Target, an archaeal DNA-directed RNA polymerase RBP11-like dimerisation domain-containing protein: MIKMEKVVFEKNKIKLMFKPFDQGMLNAINKKIWEDKSVKKSGFQVTHPEVGEAIFTLETEKTDAKKVWNNAVAELKKQFKEISN

Starting antibody Fv, numbered sequentially along each chain: VH: EVQLVESGAEVKKPGASVKVSCKASGYSLTYSFIHWVRQAPGQRLEWMGWIVANDGDTKYSQKFQDRVTITRDTSASTAYMELSSLRSEDTAIYYCARLDLDIFDLLALDFSLKNIYWGQGTLVTVSS VL: QSALTQPASVSGSPGQSITISCTGTSSDVGYYDLVSWFQQHPGKAPKLMLYDDSKRASGVSSRFSGSKSGNTASLTISGLQAEDEADYYCSSGRGSGTIVFGGGTKLTVL

Structure prediction before any mutation:
């Protein structure tokens, strides 16, 4: 099961720890995030490869980082529904 | 049409253990969290813990972690909550509640309870 | 885990509107988490009334509405009816599916 921890959770900055992480999933989310023009920084870095830990960082200008993240997730869900139909 | 049926009422003596079952019906292609929540007479709802039906991962409230064990039997679509070293203050109705989440719900930064379903409750009475 | 703060009781007359508050912190009620509301009649399991701060569960009357401002969520019941007399609980999540309940509010319809 995906386990996600909120390491930093502020209005314009979030850091999420994934343990284990899924590189394809994080790459897909990141691609959707960069479609939002308010994004300053977005990406993930493997921090402890021996245990499969990665930290995803998202920083935004003005727009809430939570909203940008949740919108990216929602757009991916919509795409998966269209493919599976 | 998710339905949860809990096991029948139980009467226990102090120091004993009780194991309440929660059988799910209905088909799900999602991740299911089975929560256990109790309510003593005239008191508020109190979260005890959950188990993920799909993989057996558990989380317990700090208050109950030393006395509660939550398990499941995937072949029977049943979760169990066992509370040990019973005391009179453990007299309560014990509810199971099923929360269905998909992979995208798990990725969201806030959790929706939109798909929560409750069992009917199991009265456990602890008396000498 | 701290309970969310609700008034112990509220009352109103048929036809009136009432509001039940639910106060927590920014990490459980405020900006970063979603609030749900449950109705519980005596001897019955809780029933989901509102989720995601303000969305009504299936089959719930439009007389029930929800809002959130700062660290306080509110449940408003308009056109109060006798069957609305029940206990009402707010809840929020912390972490992976953890549920934190408020202390509950007994609504009396006079």
């Amino acid at each position: 099961m995906i386990k996600m921890e909120k390491v930093v959770f502020e209005k314009n900055k979030i850091k999420l720890m994934f343990k284990p992480f899924d590189q394809g999933m994080l790459n897909a989310i990141n691609k959707k995030i960069w479609e939002d023009k308010s994004v300053k920084k977005s990406g993930f870095q493997v921090t402890h490869p021996e245990v499969g830990e990665a930290i995803f960082t998202l920083e935004t200008e003005k727009t809430d980082a939570k909203k940008v993240w949740n919108n990216a997730v929602a757009e991916l869900k919509k795409q998966f529904k269209e493919i599976s139909n | 049409e998710v339905q949860l049926v809990e096991s029948g009422a139980e009467v226990k003596k102090p120091g004993a253990s009780v194991k309440v079952s929660c059988k799910a019906s209905g088909y799900s292609l999602t991740y299911s969290f089975i929560h256990w929540v109790r309510q003593a007479p005239g008191q508020r709802l109190e979260w005890m813990g959950w188990i993920v039906a799909n993989d057996g991962d558990t989380k317990y409230s700090q208050k109950f972690q030393d006395r509660v064990t939550i398990t499941r039997d995937t072949s029977a679509s049943t979760a169990y909550m066992e509370l040990s070293s019973l005391r009179s203050e453990d007299t309560a109705i014990y509810y199971c509640a099923r929360l269905d989440l998909d992979i995208f719900d798990l990725l969201a930064l806030d959790f929706s309870l939109k798909n929560i379903y409750w069992g009917q409750g199991t009265l456990v009475t602890v008396s000498s | 885990q701290s309970a969310l703060t609700q008034p112990a009781s509220v009352s109103g007359s048929p036809g009136q509107s009432i509001t039940i508050s639910c106060t927590g912190t920014s990490s459980d009620v405020g900006y970063y988490d979603l609030v749900s509301w449950f109705q519980q009649h005596p001897g019955k399991a809780p029933k989901l009334m509102l989720y995601d701060d303000s969305k009504r569960a299936s089959g719930v009357s439009s007389r029930f509405s929800g809002s959130k401002s700062g660290n306080t969520a509110s449940l408003t019941i308009s056109g109060l009816q006798a069957e609305d007399e029940a206990d009402y609980y707010c809840s929020s999540g912390r972490g992976s599916g953890t549920i934190v309940f408020g202390g509950g509010t007994k609504l009396t319809v006079l």

All structures and outcomes here were computed, not measured in an assay.

## Candidate 1: H:I103T and H:F104Y

The H:I103T and H:F104Y variant was predicted to bind far less avidly than the template, the best design so far (H: and L: mark heavy and light chains; target residues have no prefix). In CDR-H3, H:I103 had rested against I2, whereas threonine only grazed I2 and M25. Tyrosine kept the contacts of H:F104 with helical V73, L76, K77 and F80. Both swaps put hydroxyls into largely nonpolar surroundings, a plausible cost that could not be assigned to either alone.

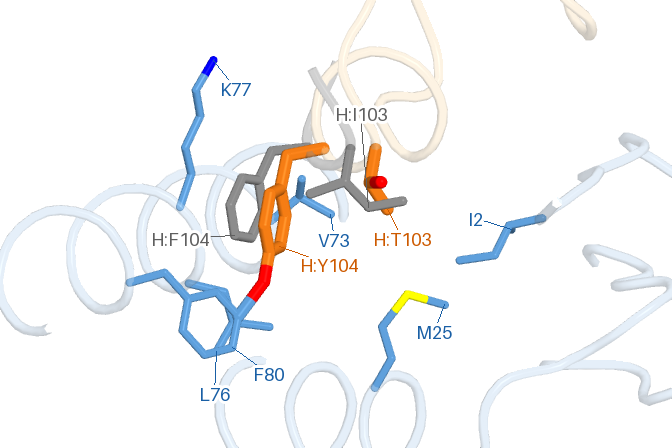
H:I103T and H:F104Y, with old side chains gray and new ones orange, beside target I2, M25, V73, L76, K77 and F80 in blue. In every panel, a dashed line is a polar contact in that particular model; the discussion ignores those that don't recur across predictions.

## Candidate 2: H:V52I

The H:V52I variant's modelled affinity stayed about level with the template's. In CDR-H2, valine had just reached M1, the target's first residue. The longer isoleucine settled against it, as did H:L106, but the added nonpolar contact brought no evident benefit.

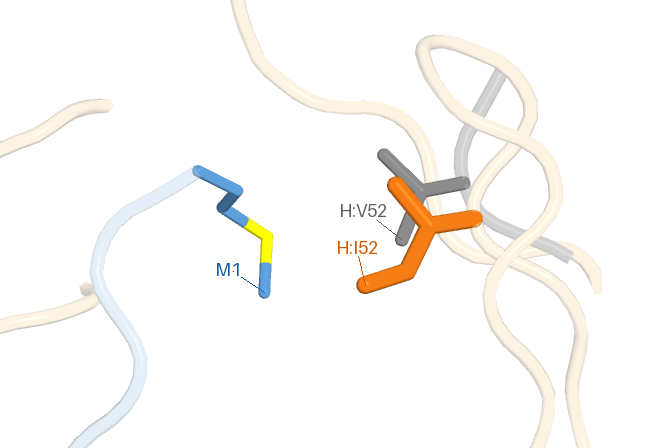
H:V52I beside target M1.

## Candidate 3: H:D55N and H:D102I

Predicted affinity with H:D55N and H:D102I stayed about the same. In CDR-H2, asparagine loosened the contact H:D55 had made with M1, while in CDR-H3 isoleucine lay against K77 in place of a salt bridge. H:D57 also lost its bridge to K3, and H:L106 met M1. Either those charge pairs contributed little or the new packing offset them.

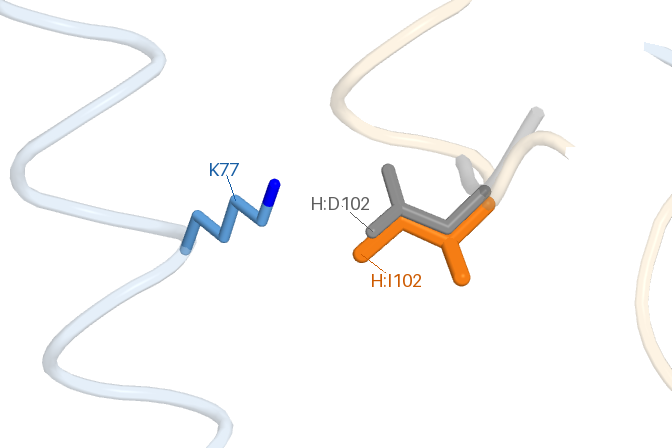
H:D102I beside target K77.

## Candidate 4: H:F104P

Modelled binding under H:F104P was severely impaired. The phenylalanine had covered V73, L76, K77 and F80, and without it the complex could not be placed with confidence. Proline removes the aromatic surface and restricts the backbone, either of which could have unseated CDR-H3.

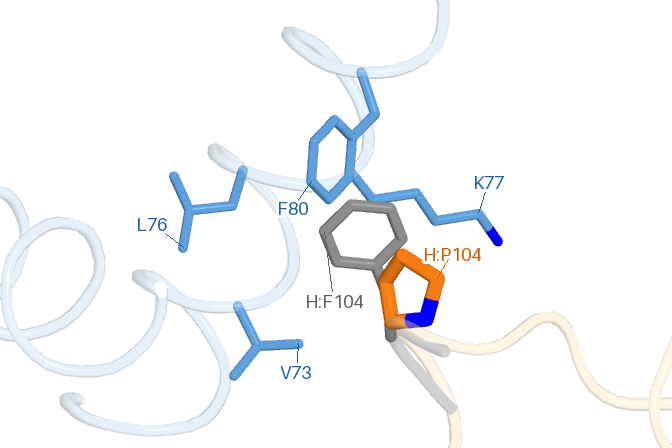
H:F104P with target V73, L76, K77 and F80.

## Candidate 5: H:Y31H and L:Y32D

For H:Y31H with L:Y32D, the computed result was parity with the template. Histidine in CDR-H1 kept only a light touch on M1. In CDR-L1, aspartate exchanged the tyrosine's contact with F9 for a salt bridge and a backbone hydrogen bond to K66. That pairing may have been offset by the lost packing and by H:K114 approaching the similarly charged K77.

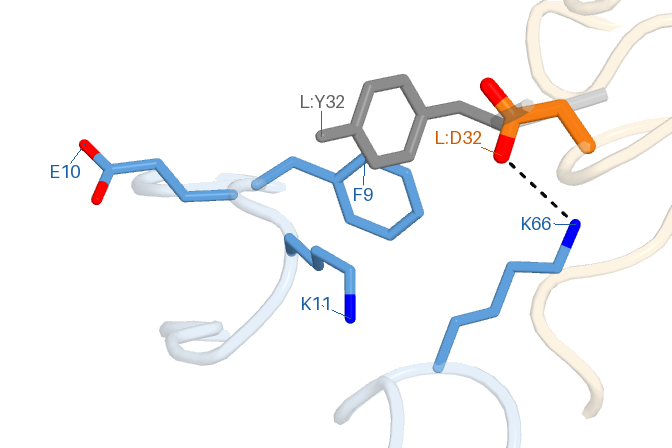
L:Y32D among target F9, E10, K11 and K66.

## Candidate 6: L:S96Y

The L:S96Y variant was predicted to bind more avidly than the template. Serine at this CDR-L3 position had made no lasting contact, but tyrosine reached across M1, I2 and K3, and H:L106 also met M1. Covering the target's N-terminus with a broad ring apparently outweighed losing the H:D105 bridge to K77 and the L:Y32 contact with F9. This candidate became the template.

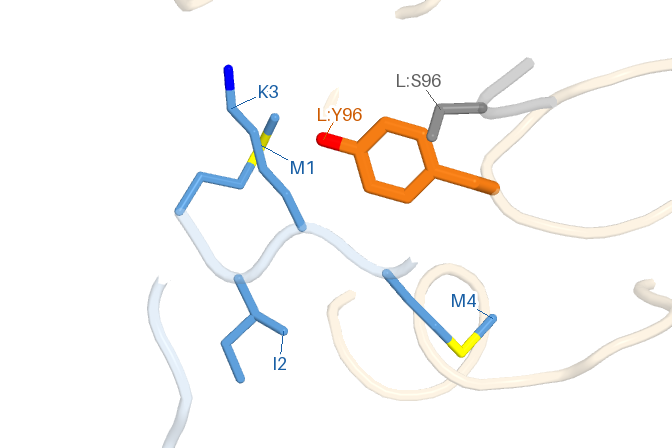
L:S96Y beside target M1, I2, K3 and M4.

## Candidate 7: H:Y31V and L:Y31H

With H:Y31V and L:Y31H, computed affinity remained near the template's level. Valine in CDR-H1 still leaned on M1, and histidine in CDR-L1 skimmed D64 as tyrosine had. A small nonpolar side chain seemed sufficient beside the methionine.

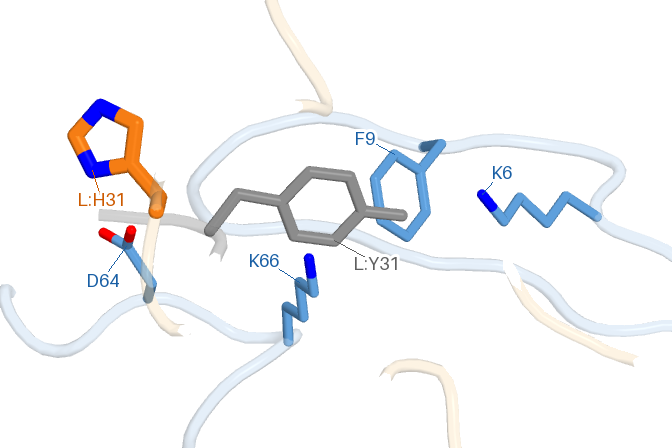
L:Y31H with target K6, F9, D64 and K66.

## Candidate 8: H:D102T and L:Y32F

Predicted affinity for H:D102T with L:Y32F was essentially unchanged. Threonine gave up the CDR-H3 salt bridge to K77, and phenylalanine lost the faint CDR-L1 contact with K66. Neither held on to the target, again suggesting that the H:D102 charge pair was dispensable.

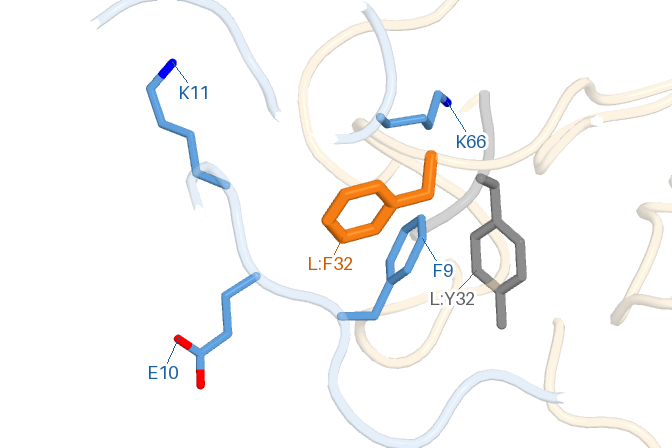
L:Y32F with target F9, E10, K11 and K66, the old binder overlaid on the new pose.

## Candidate 9: H:I103L

Computed binding under H:I103L was preserved. Leucine sat more loosely against I2 than isoleucine had, but was equally large and nonpolar. The exact fit at this CDR-H3 position seemed to matter little.

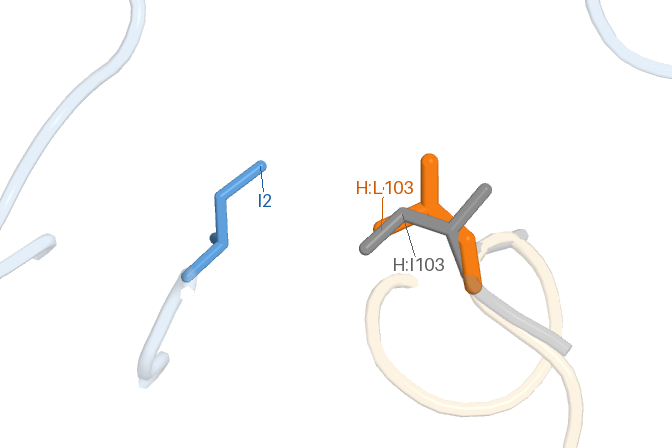
H:I103L beside target I2.

## Candidate 10: L:Y31V and L:R94A

For L:Y31V with L:R94A, the prediction was a gain over the template. In CDR-L1, a glancing contact with D64 gave way to a backbone hydrogen bond with K66. In CDR-L3, alanine kept the arginine's backbone bond to K6. H:L109 gained contact with K6, while H:I103 left I2. Smaller side chains may have allowed closer seating, and removing a positive charge near K6 may have eased repulsion, but neither swap was tested alone. Both entered the template.

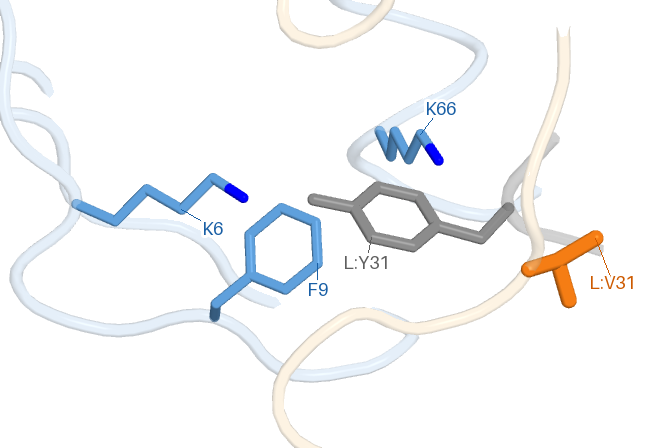
L:Y31V with target K6, F9 and K66.

## Candidate 11: H:L109F and L:Y96A

The H:L109F and L:Y96A variant was expected to bind less avidly than the template. In CDR-H3, leucine had nestled among K6, F9, K66 and W69. Phenylalanine kept these and the backbone bond to N70, and extended to M4, I14 and L16. In CDR-L3, alanine merely brushed M4, whereas tyrosine had lain against K3 and M4 and hydrogen bonded to the I2 backbone. L:A94 also lost its bond to K6, though several heavy-chain contacts appeared. Removing the tyrosine was a plausible cause, but crowding by phenylalanine could not be excluded.

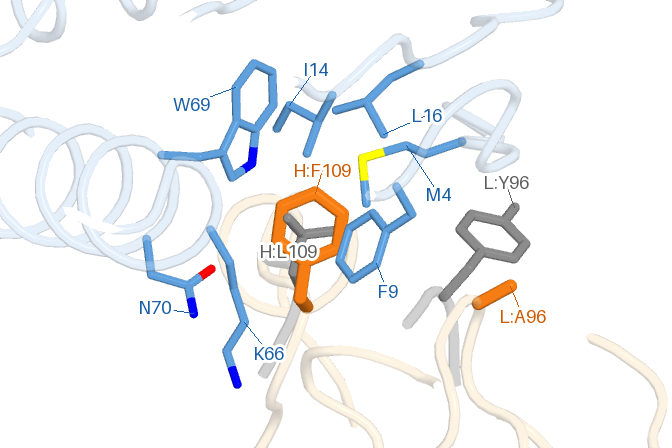
H:L109F and L:Y96A with target M4, F9, I14, L16, K66, W69 and N70.

## Candidate 12: L:V29I

The L:V29I variant's modelled affinity roughly matched the template's. Valine in CDR-L1 had skirted F9 and K66, while isoleucine pressed against F9 and E10 on a target strand. As with H:V52I, a slightly longer side chain added contact without a computed advantage.

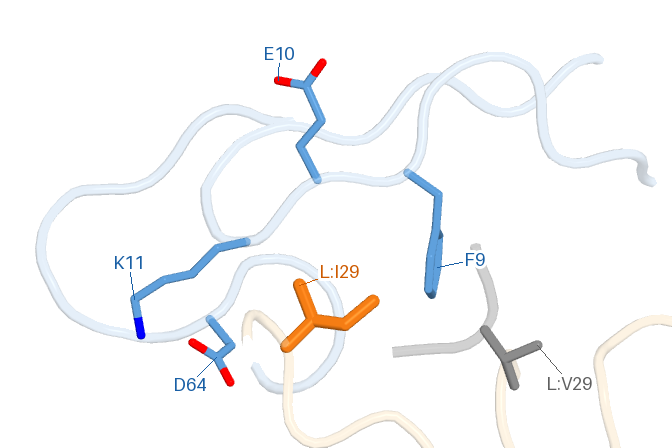
L:V29I with target F9, E10, K11 and D64, the old binder overlaid on the new pose.

## Candidate 13: H:F104Y

Predicted affinity for H:F104Y alone went down. The ring still covered V73, L76, K77 and F80, and L:D28 even gained a salt bridge with K6 and contact with F9. The likely cost was placing a hydroxyl against a mostly hydrophobic helix face. This swap may therefore have explained part of the larger drop in candidate 1, although the template had since changed.

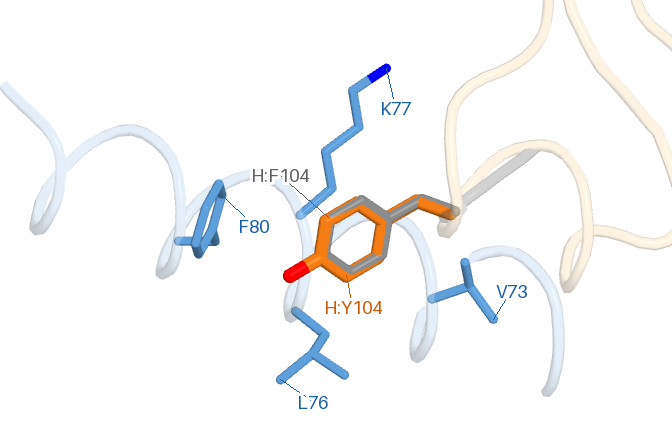
H:F104Y against target V73, L76, K77 and F80.

## Candidate 14: H:A108Y and L:A94Y

Modelled binding under H:A108Y and L:A94Y was impaired. In CDR-H3, alanine had sat lightly by M4, W69, N70 and V73, whereas tyrosine lay along N70, V73 and A74. The CDR-L3 tyrosine lost the backbone bond to K6 and only grazed K6 and F9. H:L109 shifted from K6 to M4, and H:I103 regained I2. One or both rings may have disturbed the seating of these loops.

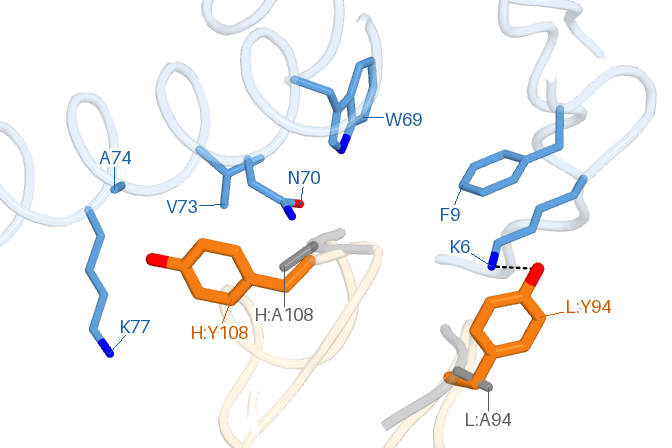
H:A108Y and L:A94Y with target K6, F9, W69, N70, V73, A74 and K77.

## Candidate 15: L:D28E

For L:D28E, the computed result was a gain over the template. Aspartate in CDR-L1 had been in marginal contact with F9, and the longer, equally charged glutamate made no persistent contact at all. The contacts did not explain the gain. The swap was carried into the template.

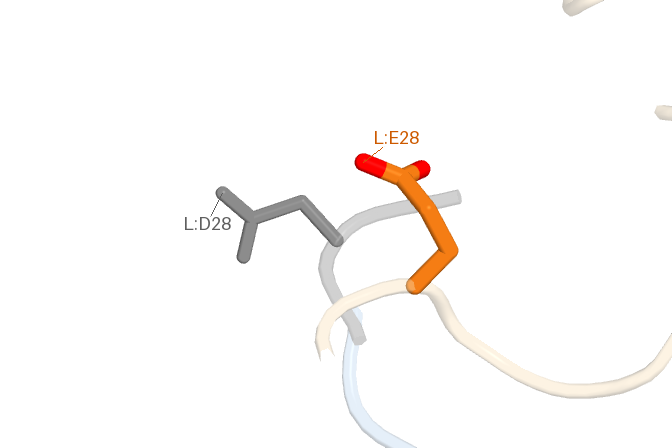
L:D28E, with the old binder overlaid on the new pose and no target residue near enough to draw.

## Candidate 16: H:D55Q

The H:D55Q variant was predicted to bind less avidly than the template. By now H:D55 in CDR-H2 formed a salt bridge with K3, which neutral glutamine replaced with contact to M1. Losing that charge pair probably mattered. Asparagine had been tolerated in candidate 3, but in a template where H:D55 did not yet make this bridge.

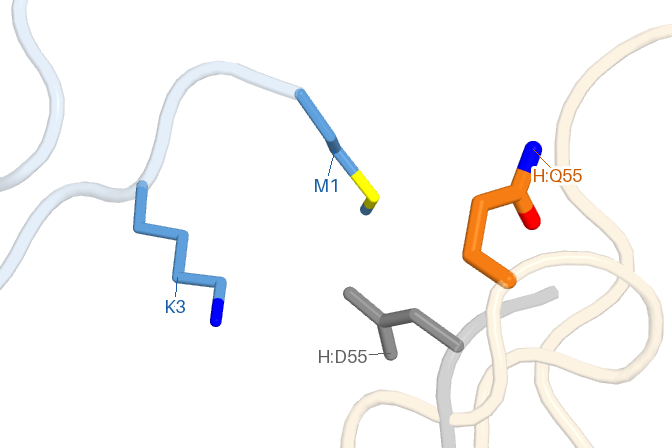
H:D55Q beside target M1 and K3.

## Candidate 17: H:I103V and L:A94L

With H:I103V and L:A94L, computed affinity sank below the template's. The shorter valine in CDR-H3 loosened its hold on I2, leucine in CDR-L3 kept the backbone bond to K6, and H:L107 picked up I29. Since H:I103L had also loosened the I2 contact without penalty, the contacts did not clearly explain the loss or single out either swap.

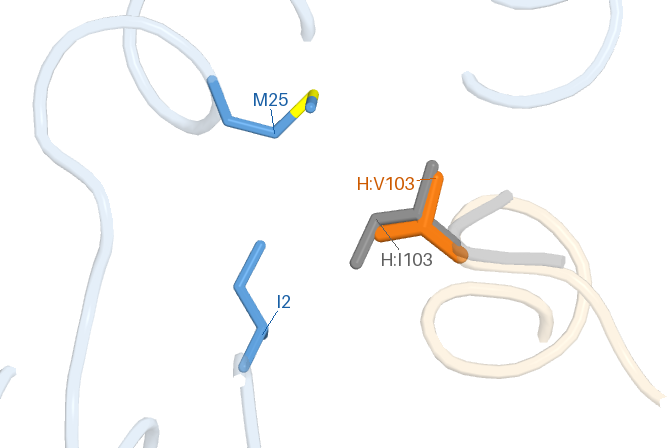
H:I103V with target I2 and M25.

## Candidate 18: H:Y31R

Predicted affinity for H:Y31R went down sharply. Tyrosine in CDR-H1 had rested on M1, but arginine found no stable partner, and L:A94 lost its backbone bond to K6. Histidine and valine had been tolerated here in paired swaps, so the problem was probably less the missing ring than a positive charge near the target's N-terminus and K3.

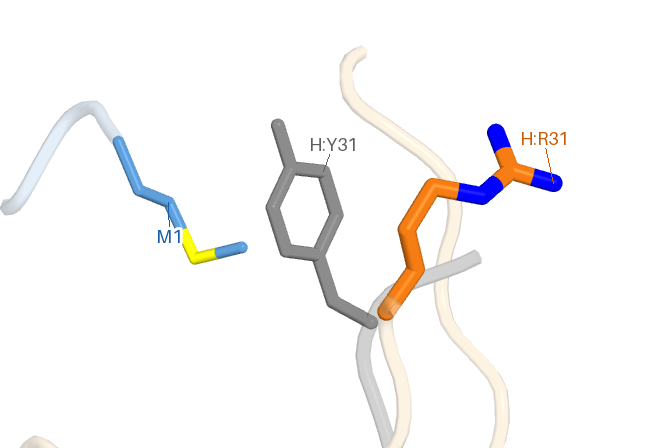
H:Y31R with target M1.

## The resulting design and what the target favored

The best design was candidate 15, carrying L:D28E, L:Y31V, L:R94A and L:S96Y on an unchanged heavy chain. It was predicted to bind far better than the starting antibody, with a confidently modelled interface.

Its sequence: VH: EVQLVESGAEVKKPGASVKVSCKASGYSLTYSFIHWVRQAPGQRLEWMGWIVANDGDTKYSQKFQDRVTITRDTSASTAYMELSSLRSEDTAIYYCARLDLDIFDLLALDFSLKNIYWGQGTLVTVSS VL: QSALTQPASVSGSPGQSITISCTGTSSEVGVYDLVSWFQQHPGKAPKLMLYDDSKRASGVSSRFSGSKSGNTASLTISGLQAEDEADYYCSSGAGYGTIVFGGGTKLTVL

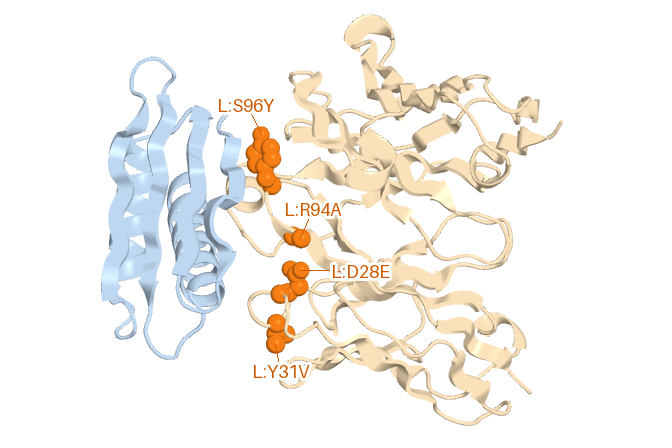
The final complex, with the target pale blue, the binder pale orange and side chains that differ from the start as orange spheres.

The predictions favored a hydrophobic CDR-H3 at the centre of the interface, with phenylalanine at H:104 covering V73, L76, K77 and F80. H:L107 lay against M25 and V73, and H:L109 among K6, F9, L16, K66 and W69, while H:D110 paired with K66 and hydrogen bonded to N70. These three were present in every template, though none was swapped on its own.

At the target's N-terminus, the predictions favored tyrosine at L:96, an uncharged residue at H:31, isoleucine or leucine at H:103, and aspartate at H:55, which joined H:D57 in pairing with K3. They also favored valine at L:31 together with alanine at L:94, which made backbone bonds to K66 and K6, and glutamate at L:28 for reasons that remained unclear.

The swaps to avoid, by the same predictions, were tyrosine or proline at H:104, arginine at H:31 and glutamine at H:55. Enlarging H:A108, H:L109 or L:A94 was also suspect, though tried only in pairs. Extra contact alone, as at H:52 and L:29, did not raise predicted affinity.